Target, a DUF6894 domain-containing protein from Rhizobium: MLYYFNLCSDDWIDIDQQGVDLPTLEDARREADRAAREMVAELVLENRRIDGLRFEIADQDGNRLETVRFRDVIRFE

Starting binder, a 115-residue nanobody: QLQLVESGGGLVQAGGSMRLSCAASRNFRRMHAGWHRQAPGKQRELVAKIFRDKTDYADSVKGRFTISRDNTKNTVYLQMNSLKVEDTAVYYCAAAWQPPFLEYWGQGTQVTVSS

The site on the target includes a helical stretch where acidic E31, E38, E42 and E46 accompany nonpolar A35, M39 and L43. Strands contribute F5, L7, V20 and F55, while loops supply W12, R48, L53 and a largely polar run from D14 to G19.

Numbering is sequential along each chain and follows no antibody scheme. All structures and binding effects described here are computed, not measured. Each mutant is built on the working design, the best so far, and compared with it.

## Mutant 1

Q: R30Y, R52V and Q98Y alter all three binding loops, or CDRs. Binder R30 forms salt bridges with target E31 and E38 but lies near like-charged R34. Binder R52 pairs with target D16 and hydrogen-bonds to the G19 backbone, while binder Q98 touches target L7 and D14. Can I order this mutant without losing binding?

A: No, binding is predicted to drop, and the starting design stays. No reliable pose emerges, so contacts cannot show which replacement is responsible.

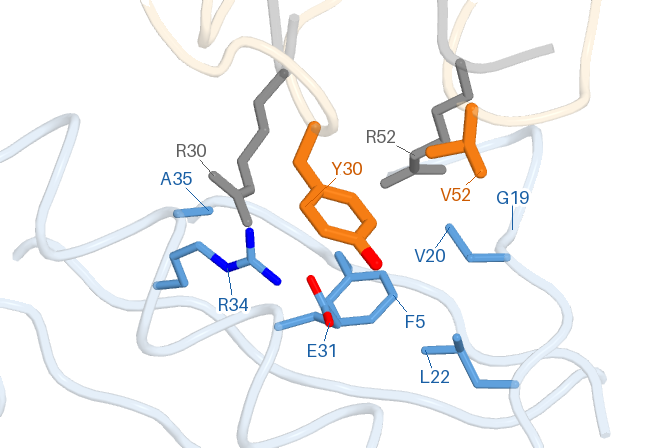
R30Y and R52V near target G19, V20, E31 and R34, with old side chains gray, new ones orange and target residues blue. Here and below, any dashes link polar atoms that lie close in one sampled model; the text counts only contacts that most of the models share.

## Mutant 2

Q: W97F, Q98K and F101M all fall in CDR3. Binder W97 rests on target E38 and M39, Q98 on target L7 and D14, and F101 among target L7, W12, M39, L43 and L53. With only these differences, does binding remain the same?

A: No, it is expected to decrease. The binder's placement becomes uncertain, though changing two aromatic side chains together may loosen the hydrophobic packing.

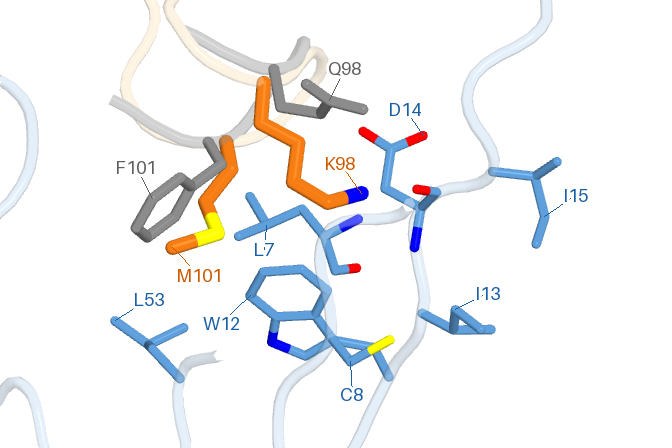
F101M and Q98K overlaid on the earlier pose, beside target L7, W12, D14 and L53.

## Mutant 3

Q: R52Q replaces the CDR2 arginine paired with target D16, and Q98G removes the CDR3 side chain lying against target L7 and D14. How is the thermodynamic favourability of binding affected?

A: It goes down in the prediction, with no dependable pose. Neutral glutamine cannot form a salt bridge, so target D16 may be left without a charged partner.

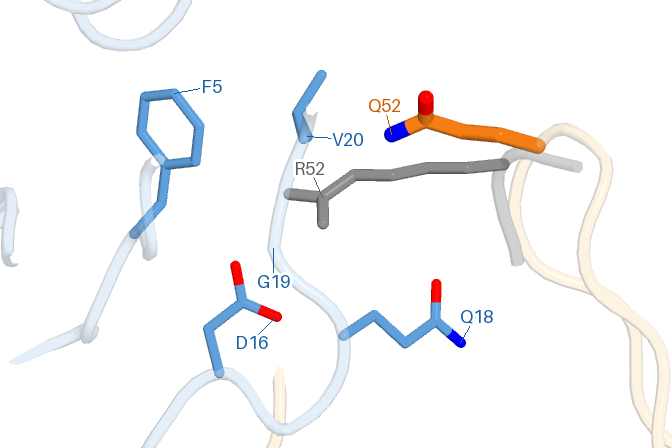
R52Q superimposed on the earlier pose, near target D16, G19 and V20.

## Mutant 4

Q: Here R52Q comes with P99N. Binder R52 engages target D16, G19 and V20, whereas P99 in CDR3 only grazes target D14. Is there cause for concern about binding?

A: Yes, binding is predicted to worsen greatly, and the new contacts are unresolved. Proline restricts the backbone, so a floppier CDR3 may add to the cost of the lost salt bridge.

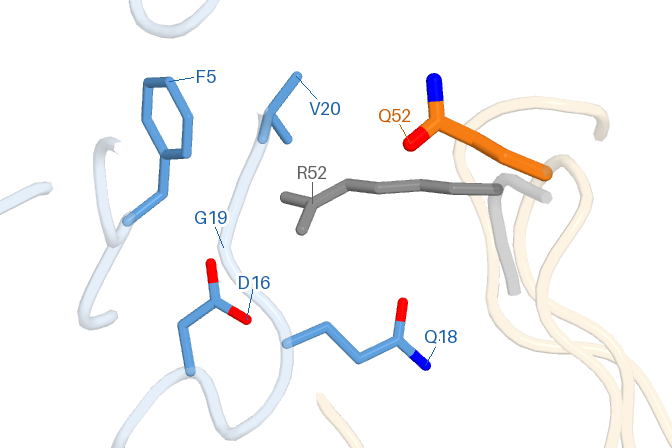
R52Q placed on the earlier pose, with target D16, Q18 and G19.

## Mutant 5

Q: R52E reverses the CDR2 charge facing target D16, and L102Y enlarges a CDR3 residue lying on target E42 and L43. Does the binder become less sticky?

A: Yes, it is modelled as far less sticky, without a settled position. Glutamate plausibly repels target D16, though the bulkier tyrosine could also fit poorly against the helix.

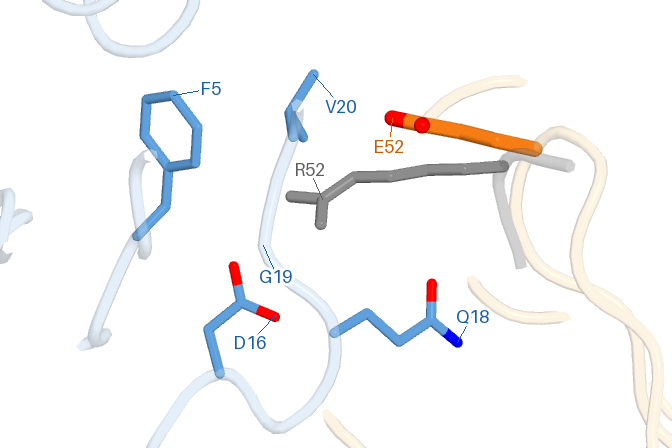
R52E overlaid on the earlier pose, beside target D16, G19 and V20.

## Mutant 6

Q: R52S shortens the CDR2 residue that reaches target D16 and G19, and Q98Y puts a ring where CDR3 meets target L7 and D14. Keep or toss?

A: Toss, as predicted binding is much worse. There is no trustworthy pose to inspect, but serine has neither arginine's charge nor its reach, which may weaken the hold on the target loop.

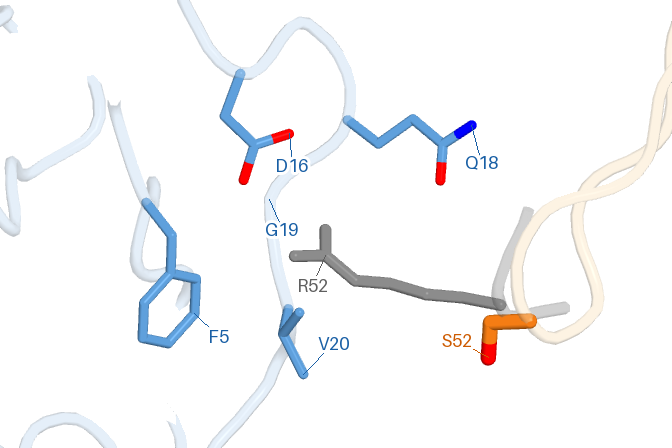
R52S set on the earlier pose, near target D16, Q18 and G19.

## Mutant 7

Q: R26S replaces a CDR1 arginine paired with target E42. F101Y adds a hydroxyl to the CDR3 ring among target L7, W12, M39, L43 and L53. Can I order the pair and expect binding to hold?

A: No, computed binding falls steeply, and the complex is poorly defined. Losing a salt bridge or burying a polar hydroxyl among nonpolar groups could each contribute.

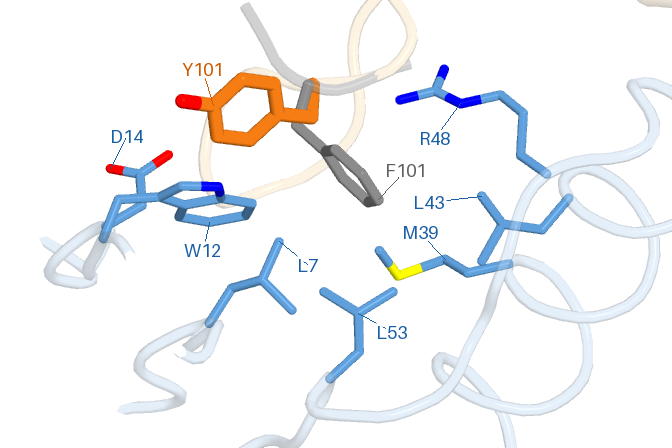
F101Y superimposed on the earlier pose, among target L7, W12, M39, L43 and L53.

## Mutant 8

Q: R52L puts a nonpolar residue at CDR2's contact with target D16, G19 and V20, and P99S replaces the CDR3 proline that brushes target D14. If nothing else differs, is binding unchanged?

A: No, a large decrease is predicted, so the starting sequence remains the working design. With no firm pose, one possible reason is that leucine reproduces none of arginine's polar bonds.

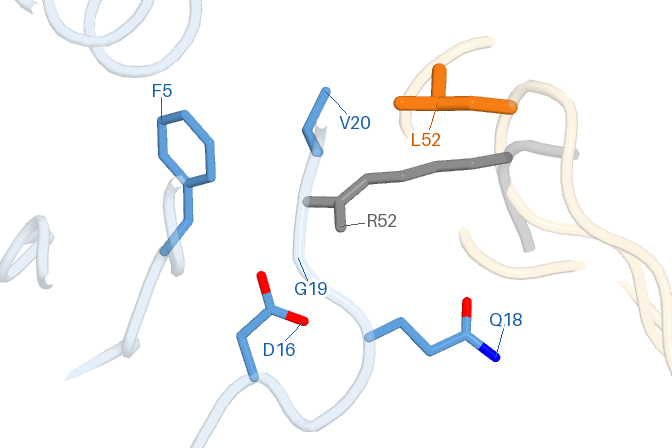
R52L beside target D16, G19 and V20.

## Mutant 9

Q: R30Y and M31W in CDR1 accompany R52Q in CDR2. Binder R30 pairs with target E31 and E38 near R34, binder M31 has no steady contact, and binder R52 holds target D16 and G19. What happens to the favourability of binding?

A: It is predicted to go up, and all three replacements enter the working design. The pose shifts: Y30 settles against target F5, A35, M39 and F55, W31 grazes target E42, and Q52 touches target D16. Binder R29 takes over the salt bridge to target D16 and the bond to the G19 backbone. Binder Q1 gains a hydrogen bond to target E46, while binder F51 and K54 lose their packing on target Q18, and W97 leaves target E38.

R30Y and R52Q both occur in weaker mutants, so context seems to matter. This pose probably benefits from burying a ring while keeping target D16 paired, but no replacement is tested alone.

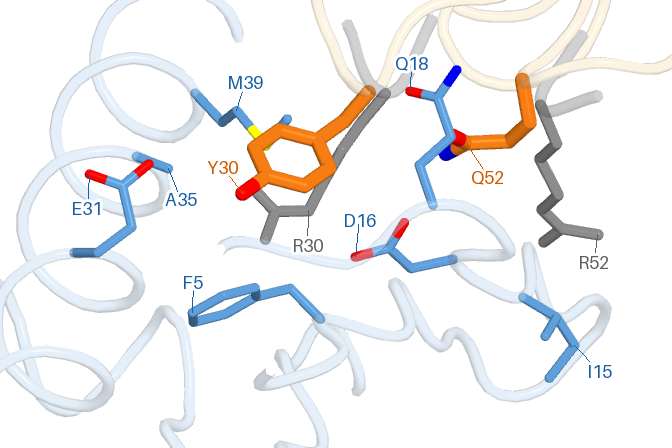
R30Y and R52Q near target F5, D16, A35 and M39, with the old binder laid onto the new pose.

## Mutant 10

Q: R26K, Y30L and F51Y change CDR1 and CDR2. Binder R26 pairs with target E42, Y30 lies against target F5, A35, M39 and F55, and F51 touches target D14. Should I worry about binding?

A: Yes, it is expected to worsen sharply. No clear pose results, but leucine may fill the nonpolar patch less well than a broad, flat ring.

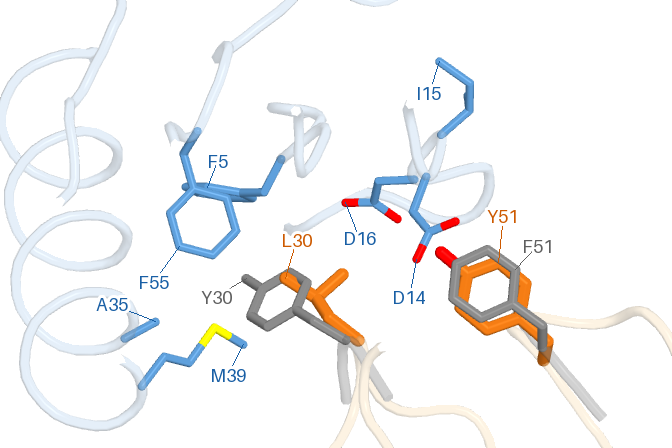
Y30L and F51Y with target F5, D14, A35, M39 and F55.

## Mutant 11

Q: R26K keeps the positive charge that CDR1 offers target E42, and Q98F makes the CDR3 residue touching target W12 aromatic. Does the binder lose stickiness?

A: Yes, a great deal by prediction, and its placement is unclear. Phenylalanine might crowd target W12, or lysine might miss the bonding geometry of arginine.

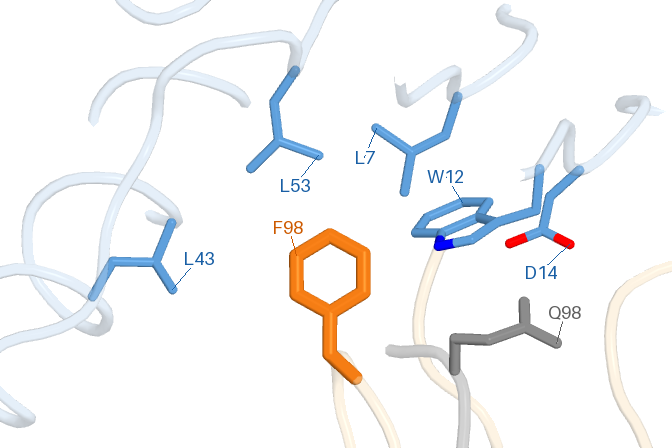
Q98F near target L7, W12 and D14.

## Mutant 12

Q: R29A, F51T and F101Y span the three CDRs. Binder R29 holds target D16, G19 and V20, F51 meets target D14, and F101 now rests on target W12, L43 and R48. Keep or toss, binding-wise?

A: Toss, since modelled binding is far weaker. The new contacts cannot be read reliably, but stripping target D16 of its arginine partner is again a plausible cause.

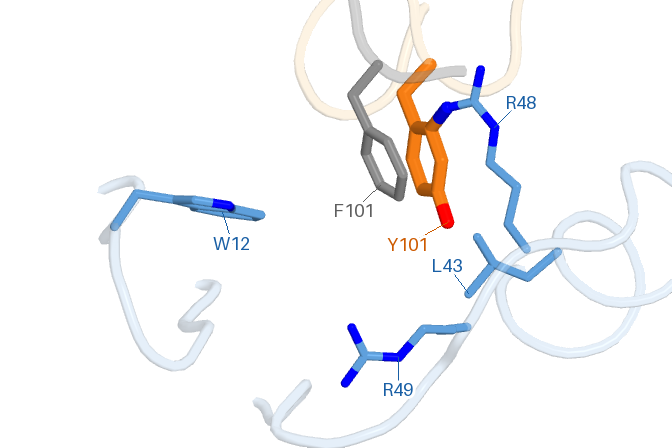
F101Y beside target W12, L43 and R48.

## Mutant 13

Q: W31F shrinks a CDR1 ring in faint contact with target E42, and L102W enlarges the CDR3 leucine on target L43 and E46. Can I order this one without sacrificing binding?

A: No, a large loss is predicted, with no convincing pose. Both mutants with an aromatic residue at binder position 102 fare badly, hinting at limited room, although each carries another replacement.

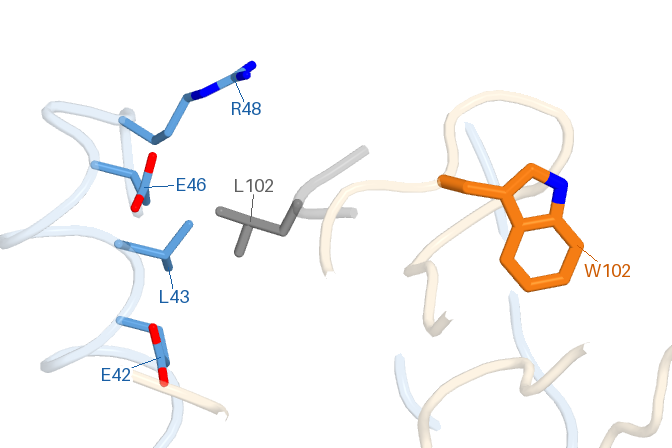
L102W overlaid on the earlier pose, against target E42, L43 and E46.

## Mutant 14

Q: Q98G and F101L trim CDR3, where Q98 touches target W12 and F101 touches target W12, L43 and R48. If these are the only differences from the working design, does binding stay the same?

A: No, it is predicted to increase, and both are carried forward. G98 only skims target W12 and D14, while L101 nestles against target L43 and L53. Binder W97 gains contact with target L7, and binder Q52 gains a hydrogen bond to target D16 and packing against Q18.

Smaller residues may let the loops seat more closely. Q98G also appears in the weaker mutant 3, so any benefit from it may depend on its surroundings.

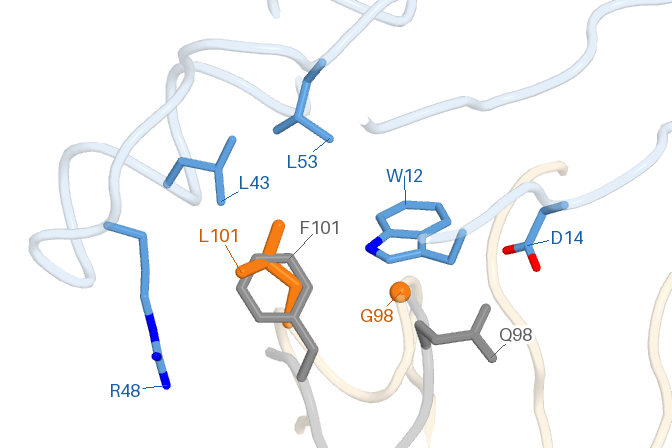
F101L and Q98G with target W12, D14, L43 and L53.

## Mutant 15

Q: Y30N replaces the CDR1 ring that covers target F5, A35, M39 and F55 and now hydrogen-bonds to E31. D53A changes a CDR2 residue just reaching target Q18. How does the favourability of binding respond?

A: It is computed to fall a long way. The pose is uncertain, but small, polar asparagine is probably a poor match for that hydrophobic patch.

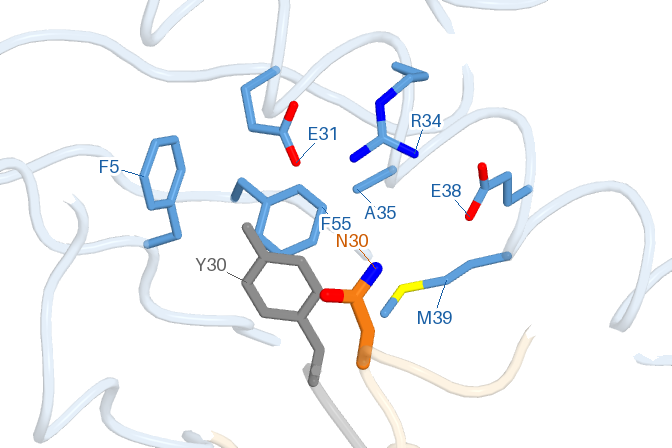
Y30N among target F5, E31, A35, M39 and F55.

## Mutant 16

Q: F51Y and Q52R in CDR2 come with P99G in CDR3. Binder F51 touches target D14, Q52 hydrogen-bonds to target D16 and the Q18 backbone, and P99 rests on target W12. Need I be concerned for binding?

A: Yes, it is predicted to be much worse, with no well-defined complex. Since binder R29 already serves target D16, a restored arginine may compete with it. Glycine may also give up proline's packing and stiffness.

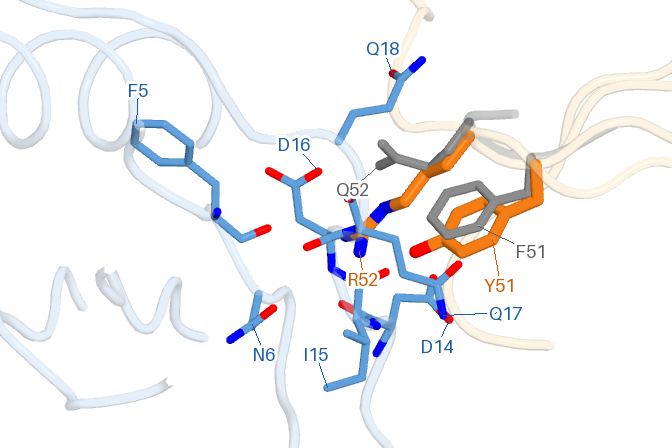
Q52R and F51Y placed on the earlier pose, near target D14, D16 and Q18.

## Mutant 17

Q: Y30G removes the CDR1 side chain meeting target F5, E31, A35, M39 and F55, and L101Q makes the CDR3 contact with target L43 and L53 polar. Is the binder any less sticky?

A: Yes, far less in the prediction, and it cannot be placed with confidence. Hydrophobic packing is probably lost at both patches.

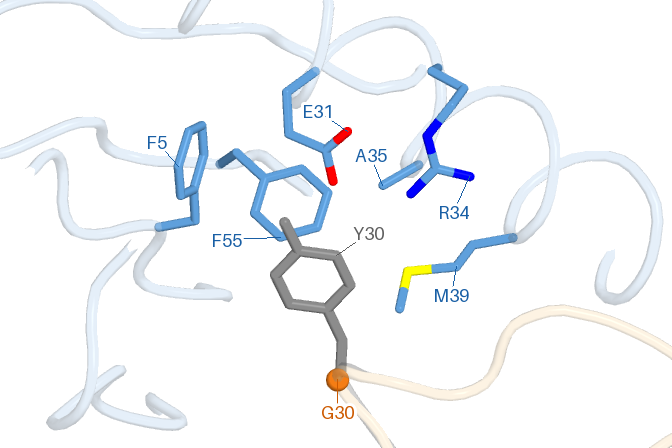
Y30G superimposed on the earlier pose, with target F5, A35, M39 and F55.

## Mutant 18

Q: H32A, Q52L and L102N alter one residue per CDR. Binder H32 hydrogen-bonds to target D14, Q52 bonds to target D16 and Q18, and L102 lies along target E42, L43 and E46. Keep or toss?

A: Toss, because expected binding drops heavily. No pose is dependable, but the chemistry suggests a double mismatch: nonpolar side chains facing the polar loop, and a polar one facing target L43.

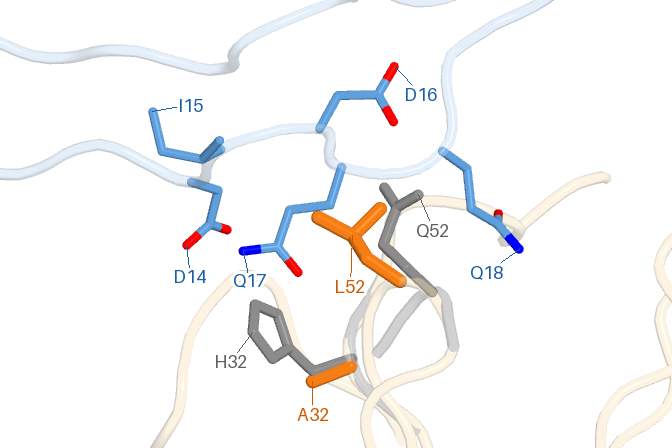
Q52L and H32A overlaid on the earlier pose, beside target D14, D16 and Q18.

## Mutant 19

Q: K54N changes a CDR2 lysine that scarcely reaches target Q17. W97F shrinks the CDR3 ring lying on target L7, W12, M39, L43 and L53. Can I order these without losing binding?

A: Yes, binding is predicted to improve, and both join the working design. N54 hydrogen-bonds to target Q17, and F97 retains target L7, M39 and L43. Binder W31 now rests on target M39 and E42, while binder Y30 loses contact with that methionine.

The added bond or the repacking could explain the gain. W97F also occurs in the weaker mutant 2, so it is no guarantee of improvement.

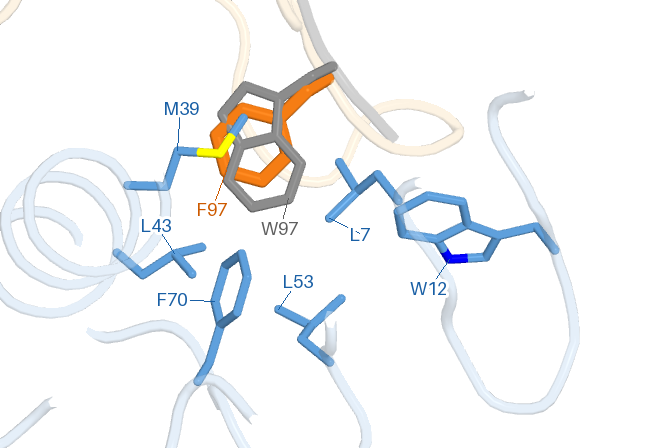
W97F among target L7, W12, M39, L43 and L53.

## What this target favors

The best design overall is mutant 19: QLQLVESGGGLVQAGGSMRLSCAASRNFRYWHAGWHRQAPGKQRELVAKIFQDNTDYADSVKGRFTISRDNTKNTVYLQMNSLKVEDTAVYYCAAAFGPPLLEYWGQGTQVTVSS

It carries R30Y, M31W, R52Q, K54N, W97F, Q98G and F101L. Its predicted binding is far better than that of the starting design, and its interface is modelled with confidence.

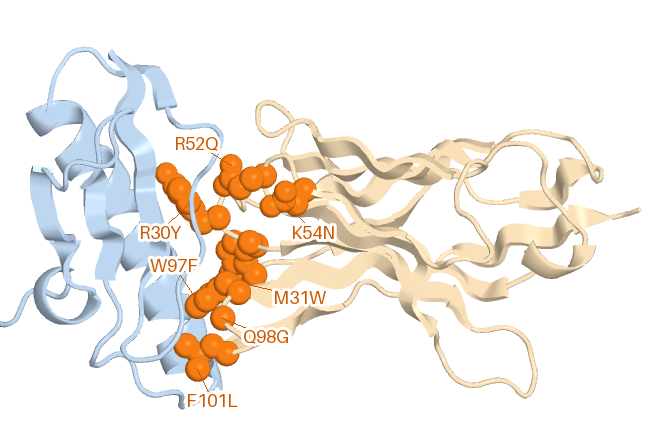
The whole final complex, with the target pale blue, the binder pale orange and side chains that differ from the start as orange spheres.

Every mutant combines replacements, so preferences at single positions are inferences. On the nonpolar surface, the predictions favor an aromatic residue at binder position 30, with tyrosine covering target F5, A35 and F55 and bonding to E31. Binder W31, F97, L101 and L102 together cover target L7, M39, L43 and L53. A small residue suits binder position 98, next to the proline that rests on target W12.

Along the target's polar loop, they favor one well-placed arginine supported by hydrogen bonds. Binder R29 pairs with target D16, while binder H32, Q52, D53 and N54 bond to target D14, D16, Q18 and Q17, respectively. On the helix, binder Y104 and framework Q1 bond to target E42 and E46.

The predictions argue against leaving target D16 without a positive partner, shrinking binder Y30, or replacing binder R26 or P99. They also disfavor aromatic rings at binder positions 98 and 102, and polar groups at 101 and 102, where leucine appears to suit the target best.